Shaping a nanobody against staphylococcal TRAP

The starting design was a 118-residue nanobody set against a mostly helical surface of its target, the signal transduction protein TRAP from Staphylococcaceae. All structures here were computed, not measured, so every effect on binding should be read as a prediction.

Target sequence: MFVAQAIFSTKDEASKAILDNKASHAKQDFEGFEGFIDAQVWKSETGSKLEYAIVSKWNDKKDFQAWISRPSHVEEHKNMSKEKKENEEAKVSKIEKQIKKYELVD

Starting nanobody: QVQLVESGGGLVQAGGSLRLSCAASGFTVRDNIMAWFRRAPGKEREFVAAISSSTSSTFYTDSVKGRFTISRDHAKNTVSLQMNSLRPEDTAVYYCATISQRAQRWYWGQGTRVTVSA

In silico complex, binder last:
């Protein structure tokens, strides 16, 4: 059994709204995907920092890797992307992301 | 088609209040993150306030906390910014905004001008 812990954190107030919304829908993003078992969302607020850990359990590591590589057919990251404007606040999310991977021992 | 139309800007004396409104079309304010940004003369656009779609949690830049309140009206499909205890440094063009989940970027309205006189 494979466990992924995706940790997202930010001190930026605009990014907190984005992260809060992402965390509130995190479990829905896994629903119906092959090999998914369950998920938990952990929240921490320390000073000006908001952090969420999204912990998902899978039958196999390959199932998790298939999920994170899933196609997004409505992505429009080119028109308003980097060079259209030097000031990129409209696109920049100041969210740090780490993914830690585990095998369940037991 | 996403459209955002701001209104309610104007001239006000320091210490006064204004209520900005933003009419949304092409999407629902209930299901999307809504925010206000502002651009002061000669400065870059900065974040002012946001409201989360799922939790209705609100987020504010430090300089407006306790003075500004973001809210939304699902029936009218609008988002509002109540601005109290206004200061000259609040003078700016205020923009209503929403974020595209897929594109990870903000879409903006045309803005409404707020001028706070000393």
């Amino acid at each position: 059994m494979f466990v992924a812990q995706a940790i997202f954190s930010t001190k930026d107030e605009a990014s907190k709204a984005i992260l809060d919304n992402k965390a509130s829908h995190a479990k829905q993003d896994f629903e119906g995907f092959e090999g998914f078992i369950d998920a938990q969302v952990w929240k921490s607020e320390t000073g000006s920092k908001l952090e969420y850990a999204i912990v998902s359990k899978w039958n196999d590591k390959k199932d998790f890797q298939a999920w994170i590589s899933r196609p997004s057919h409505v992505e429009e990251h080119k028109n308003m992307s980097k060079e259209k404007k030097e000031n990129e606040e409209a696109k920049v999310s100041k969210i740090e992301k780490q993914i830690k991977k585990y095998e369940l021992v037991d | 088609q996403v459209q955002l139309v701001e209104s309610g800007g104007g001239l006000v004396q320091a210490g006064g209040s204004l209520r900005l409104s933003c009419a949304a079309s092409g999407f629902t304010v209930r299901d999307n993150i809504m925010a206000w940004f502002r651009r002061a003369p000669g400065k870059e656009r900065e974040f002012v306030a946001a409201i989360s779609s799922s939790t209705s949690s609100t987020f504010y830049t430090d300089s407006v906390k306790g003075r500004f309140t973001i809210s939304r009206d699902h029936a009218k499909n609008t988002v509002s910014l109540q601005m109290n205890s206004l200061r000259p440094e609040d003078t700016a063009v205020y923009y209503c905004a929403t974020i595209s989940q897929r594109a990870q970027r903000w879409y903006w309205g045309q803005g409404t001008r707020v001028t706070v006189s000393a």

Numbering runs sequentially along each chain, without an antibody scheme. The binder's I33, in CDR1, rested on target A17, I18 and N21. In CDR2, S52 and T55 hydrogen-bonded to target D20, S53 to N21 and S54 to S24, while F59 covered target K16, A17 and D20. CDR3 residues I99 and W106 leaned on target I18. In the framework, F47 lay against target E13 and A14, and E44 sat near the target's like-charged E89. Each design below made one or more swaps in the template, meaning the best binder up to that point.

1. I33L changed the CDR1 isoleucine that rested on target A17, I18 and N21. Against the starting design, the I33L variant won on predicted affinity and became the template. Leucine touched A17 and N21, though not I18 in this model, and the backbone of binder S53 gained a hydrogen bond to target N21. Leucine branches one carbon farther from the backbone than isoleucine, which may have let the neighbouring CDR2 settle better against the helix.

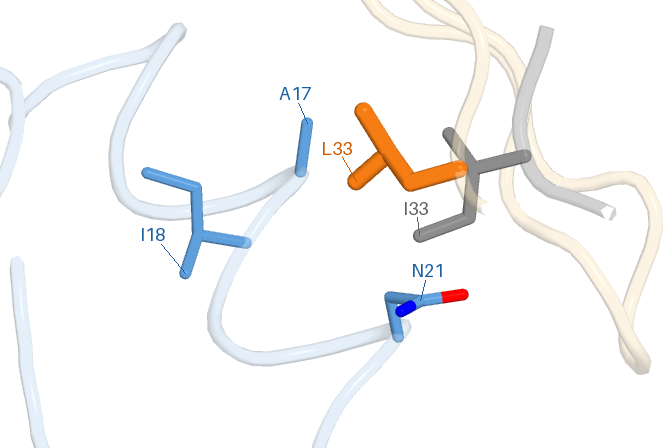
The I33L swap, with the old side chain in gray, the new one in orange, and target A17, I18 and N21 in blue. Dashes in these pictures mark polar contacts in a single prediction; some don't hold up in repeat predictions, and the text doesn't count them.

2. S54I replaced a CDR2 serine that hydrogen-bonded to target S24. What S54I did, basically, was leave predicted binding as it was, and the template stood. Isoleucine, which has no hydroxyl to offer, lay against target S24 and H25. The added surface contact probably just paid for the lost bond.

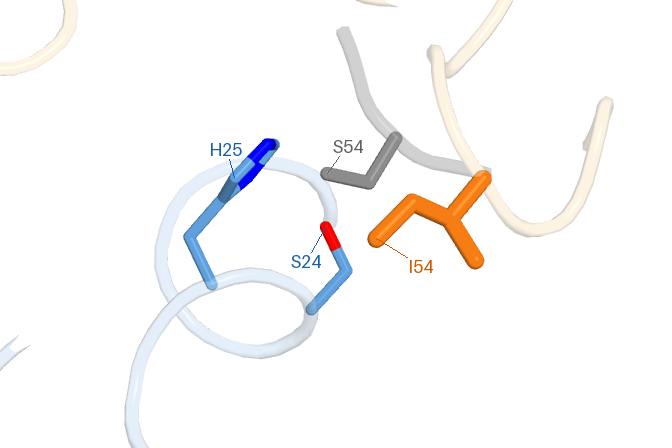
The S54I swap beside target S24 and H25.

3. S100D put an acid in place of a CDR3 serine that had no consistent contact with the target. The S100D variant was predicted to bind about as well as the template and was not kept. Aspartate found no lasting partner either, so its charge presumably faced solvent, where it mattered little.

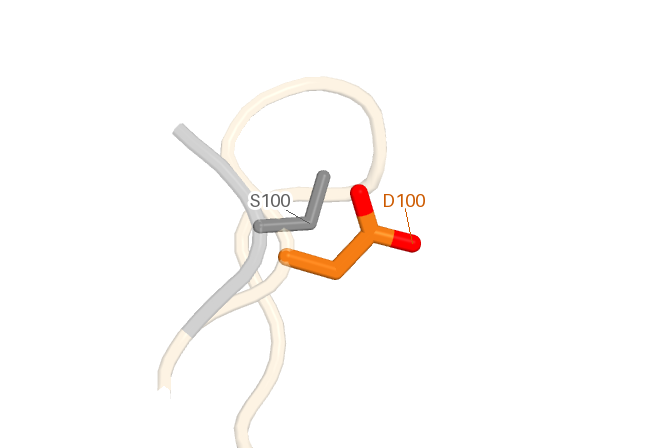
The S100D swap, with the old binder laid onto the new pose and no target residue near enough to draw.

4. A50V enlarged a CDR2 alanine that only grazed target A17. For predicted binding, A50V was severely detrimental, and the alanine stayed. The binder could no longer be placed on the target with confidence, leaving no reliable contacts to interpret. A light contact need not mean spare room: two extra methyl groups may have been more than the gap could hold.

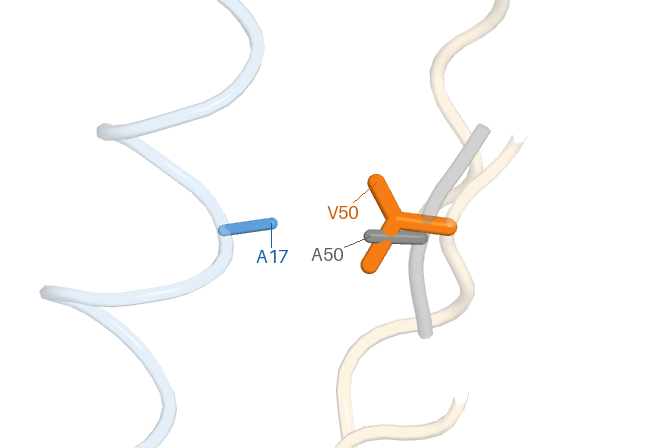
The A50V swap opposite target A17.

5. S52N lengthened a CDR2 serine that hydrogen-bonded to target D20. Against the template, the S52N variant won on computed affinity and was carried forward with I33L. Asparagine bonded to both the side chain and backbone of target D20, bonded to S24 and rested against N21, although binder T55 lost its bond to D20. An amide can both donate and accept hydrogen bonds, which likely let it link neighbouring turns of the helix.

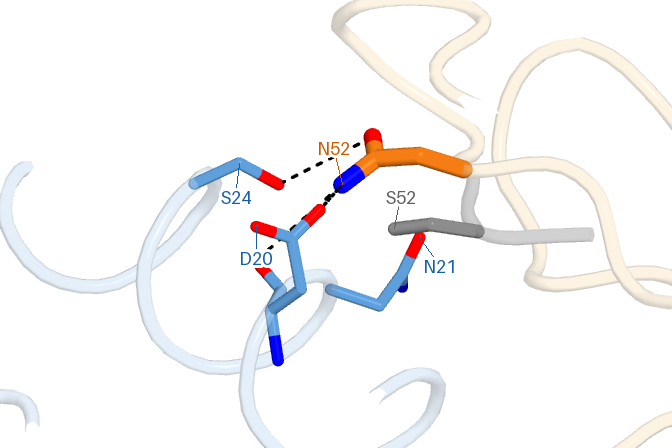
The S52N swap among target D20, N21 and S24.

6. R105H exchanged a CDR3 arginine that lay against target K84, positive charge beside positive charge. In effect, R105H left modelled binding unchanged, and it was not adopted. Histidine merely brushed target M80, while binder R102 picked up contact with target E76. Any relief from repulsion may have been offset by the lost packing against K84.

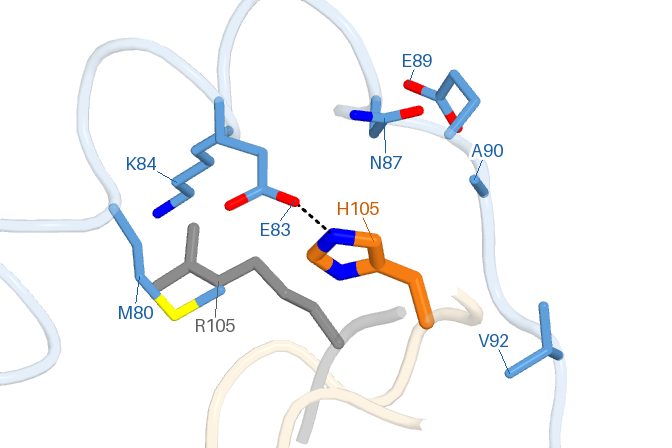
The R105H swap with nearby target residues, including M80, E83 and K84.

7. N52E replaced the CDR2 asparagine that bonded to target D20 and S24 and touched N21. The N52E variant was predicted to bind far worse, so the template kept N52. No dependable binding arrangement emerged. A plausible explanation is that glutamate brought both a negative charge and a longer side chain up against the target's acidic D20.

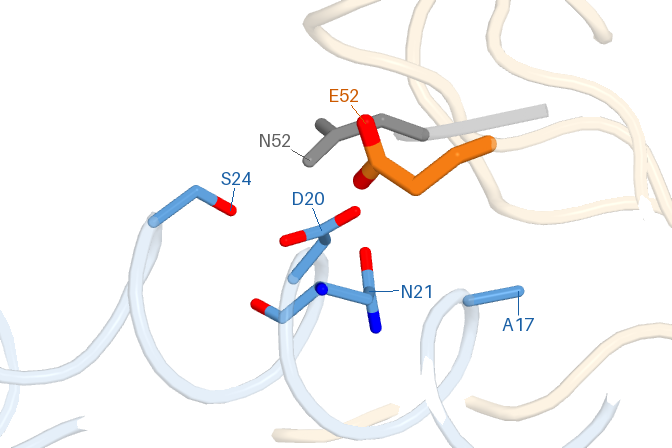
The N52E swap with target A17, D20, N21 and S24.

8. Q104L put a hydrophobic residue in place of a CDR3 glutamine that just reached target K22. For predicted binding, Q104L was neutral, and the template was unchanged. Leucine skimmed target I18 and V92, while binder W106 gained contact with target V92 and binder W108 with target A90. These additions were perhaps too peripheral to strengthen the interface.

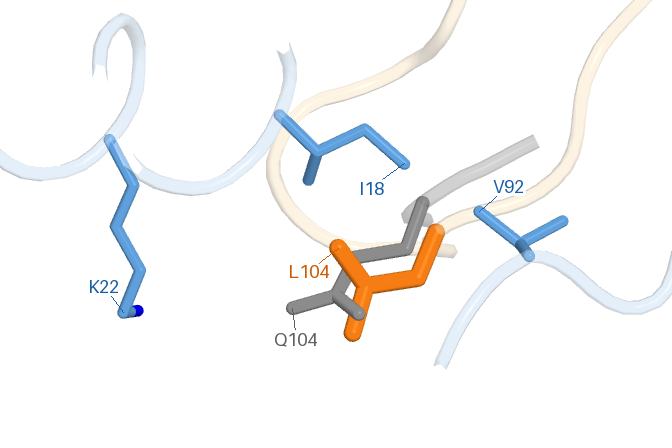
The Q104L swap near target I18, K22 and V92.

9. I99Y introduced an aromatic ring where a CDR3 isoleucine leaned on target I18. Against the template, the I99Y variant won on predicted affinity, and the swap joined I33L and S52N. Tyrosine leaned on the same I18, so the contacts alone did not explain the gain. Its broad ring may have covered that hydrophobic side chain more fully.

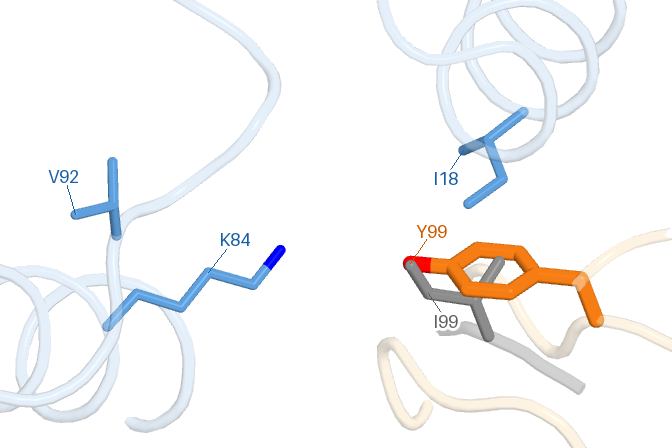
The I99Y swap with target I18, K84 and V92.

10. S57N altered a CDR2 serine in faint contact with target D20. What S57N did, basically, was leave expected binding where it stood, and the serine was retained. Asparagine did form a hydrogen bond to D20. Polar groups must give up water to pair with each other, and that cost may have cancelled the benefit.

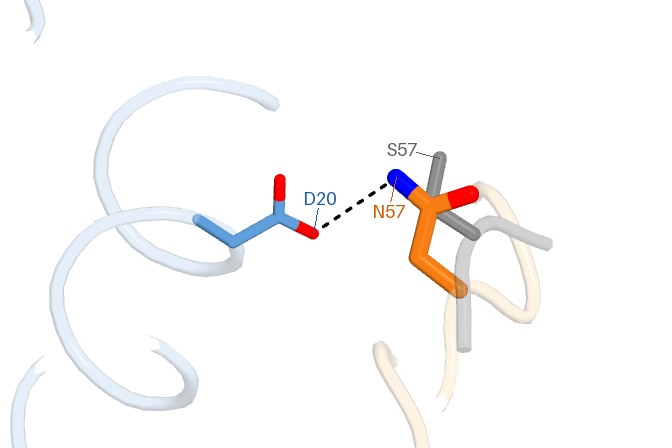
The S57N swap beside target D20.

11. A50L placed a leucine at the CDR2 alanine that grazed target A17. The A50L variant bound far worse in the prediction and was dropped. Leucine pressed on A17 and the binder shifted. Binder F37 now reached target V92, and binder Q101 reached target K22 and H25, but L33 came off target A17, F47 came off target E13, and N52 lost its bond to the target's D20 backbone. Together with A50V, this suggested that bulk here pried the binder out of its seat.

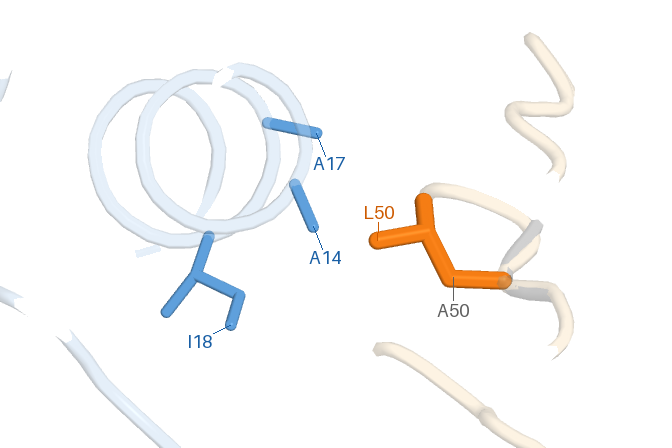
The A50L swap with target A14, A17 and I18, the old binder laid onto the new pose.

12. N52R substituted a long, positive side chain for the asparagine that linked target D20 and S24 and touched N21. For modelled binding, N52R was strongly detrimental, and N52 remained. Arginine formed a salt bridge with target D20 and lay along D20, N21 and S24, but the binder moved, and its S54 lost a hydrogen bond to target S24. Since both charges had fared badly at this position, size and hydrogen-bond geometry probably mattered more than charge.

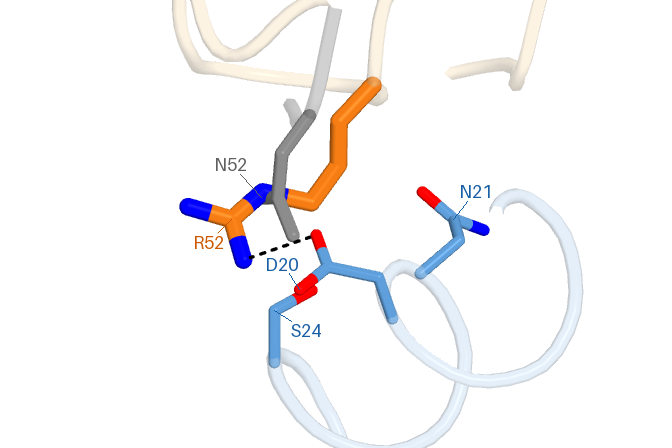
The N52R swap among target D20, N21 and S24.

13. L33I+S54N restored isoleucine where the CDR1 leucine now touched target A17, I18 and N21, and replaced the CDR2 serine bonded to target S24. Against the template, this variant lost on predicted affinity, and neither swap was kept. I33 touched the same residues, and N54 both packed against and hydrogen-bonded to target S24 and H25. However, the binder shifted: N52 lost its bond to the target's D20 backbone, and S53 lost its backbone bond to target N21 and its bond to H25. Those losses likely outweighed the gains, though neither swap could be blamed alone.

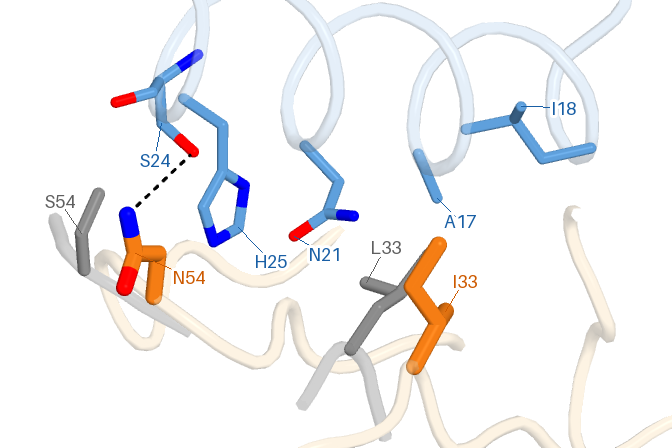
The L33I+S54N swaps with target A17, I18, N21, S24 and H25.

14. L33I+R102L changed the same leucine over target A17, I18 and N21, along with a CDR3 arginine that lay against target E76 and bonded to it through its own backbone. What the pair did was reduce predicted binding, so the template stood. I33 missed target I18, L102 hardly reached E76, and the shifted binder again lost the S53 backbone bond to target N21 and the S53 bond to H25. The echo of designs 1 and 13 pointed toward isoleucine at position 33, although R102L was not tested alone.

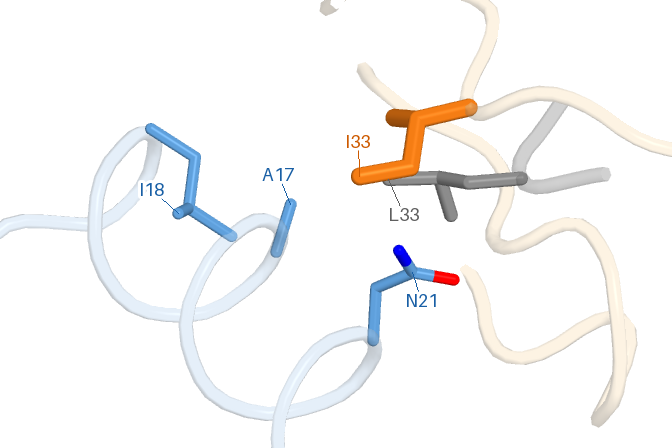
The L33I swap with target A17, I18 and N21.

15. F59K+R102I replaced the CDR2 phenylalanine covering target K16, A17 and D20 and the CDR3 arginine contacting target E76. This variant was predicted to bind better and became the template. K59 stretched along target E13, K16 and A17, and I102 met target H73. Binder S54 gained packing against target S24, while N52 lost its bond to the target's D20 side chain. Lysine may have suited the acidic E13 nearby, and isoleucine the histidine ring, but their contributions could not be separated.

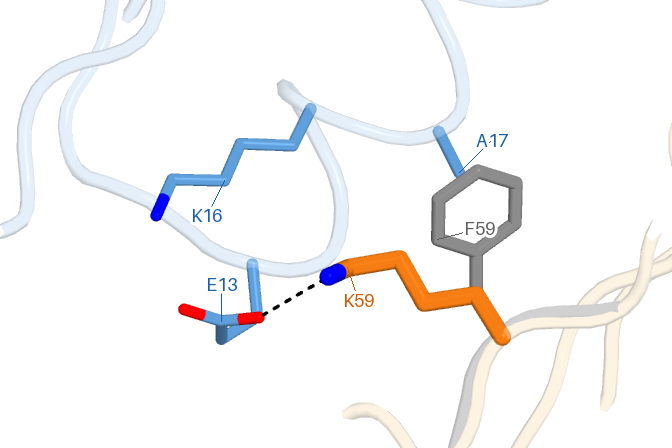
The F59K swap with target E13, K16 and A17, the old binder laid onto the new pose.

16. I102L moved the branch point of the CDR3 side chain that rested on target H73. For computed binding, I102L was neutral, and I102 stayed. Leucine spread over target S72, H73 and E76, and binder S100 gained a hydrogen bond to E76. The extra contacts brought no clear advantage, suggesting that this site accepted either hydrophobic shape.

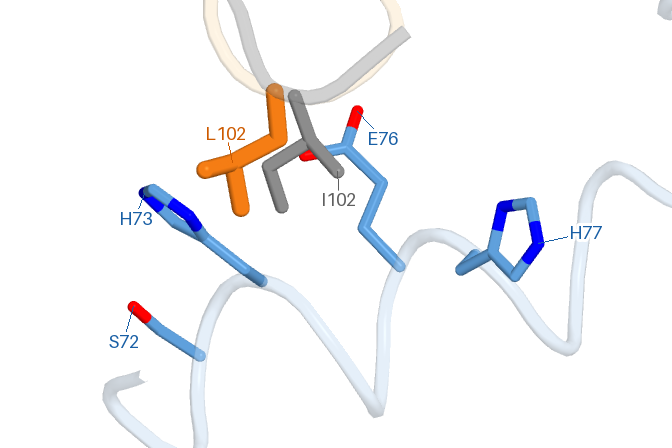
The I102L swap near target S72, H73, E76 and H77.

The best overall was design 15, carrying I33L+S52N+F59K+I99Y+R102I. It was predicted to bind far better than the start, with a confidently modelled interface.

Final nanobody: QVQLVESGGGLVQAGGSLRLSCAASGFTVRDNLMAWFRRAPGKEREFVAAINSSTSSTKYTDSVKGRFTISRDHAKNTVSLQMNSLRPEDTAVYYCATYSQIAQRWYWGQGTRVTVSA

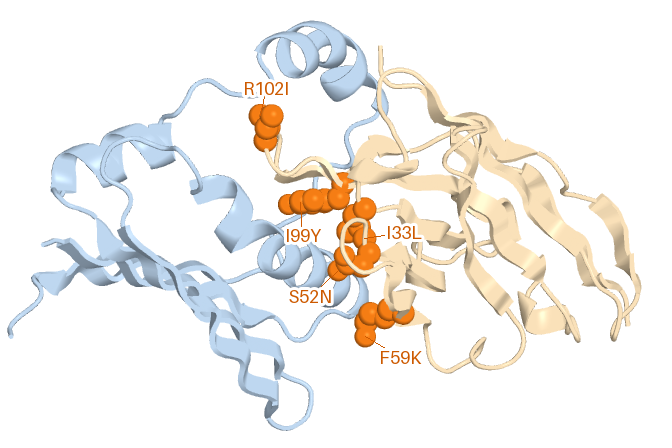
The whole final complex, with the target in pale blue, the binder in pale orange, and side chains that differ from the start as orange spheres.

The predictions favored a binder seated closely along the target helix from E13 to H25. The hydrophobic part of that face was best served by leucine at binder position 33, over target A17, I18 and N21, and by tyrosine at 99, over I18. Binder F37, F47 and W106, which were never varied, gathered around target A14. The polar part favored a compact amide at 52, linking the target's D20 backbone to S24, with binder S53 bonded to target N21 and H25. Lysine at 59 and isoleucine at 102 were favored as a pair, and leucine then served about equally at 102. Farther out, binder R45 formed a salt bridge with target E89, and binder Y107 rested on target M80.

The single swaps tried at binder positions 54, 57, 100, 104 and 105 made little predicted difference. The predictions argued against enlarging A50, against long charged residues at 52, and against returning to isoleucine at 33. Above all, they favored preserving the fit of CDR2 against the helix, since new contacts, even a salt bridge, did not appear to make up for disturbing it.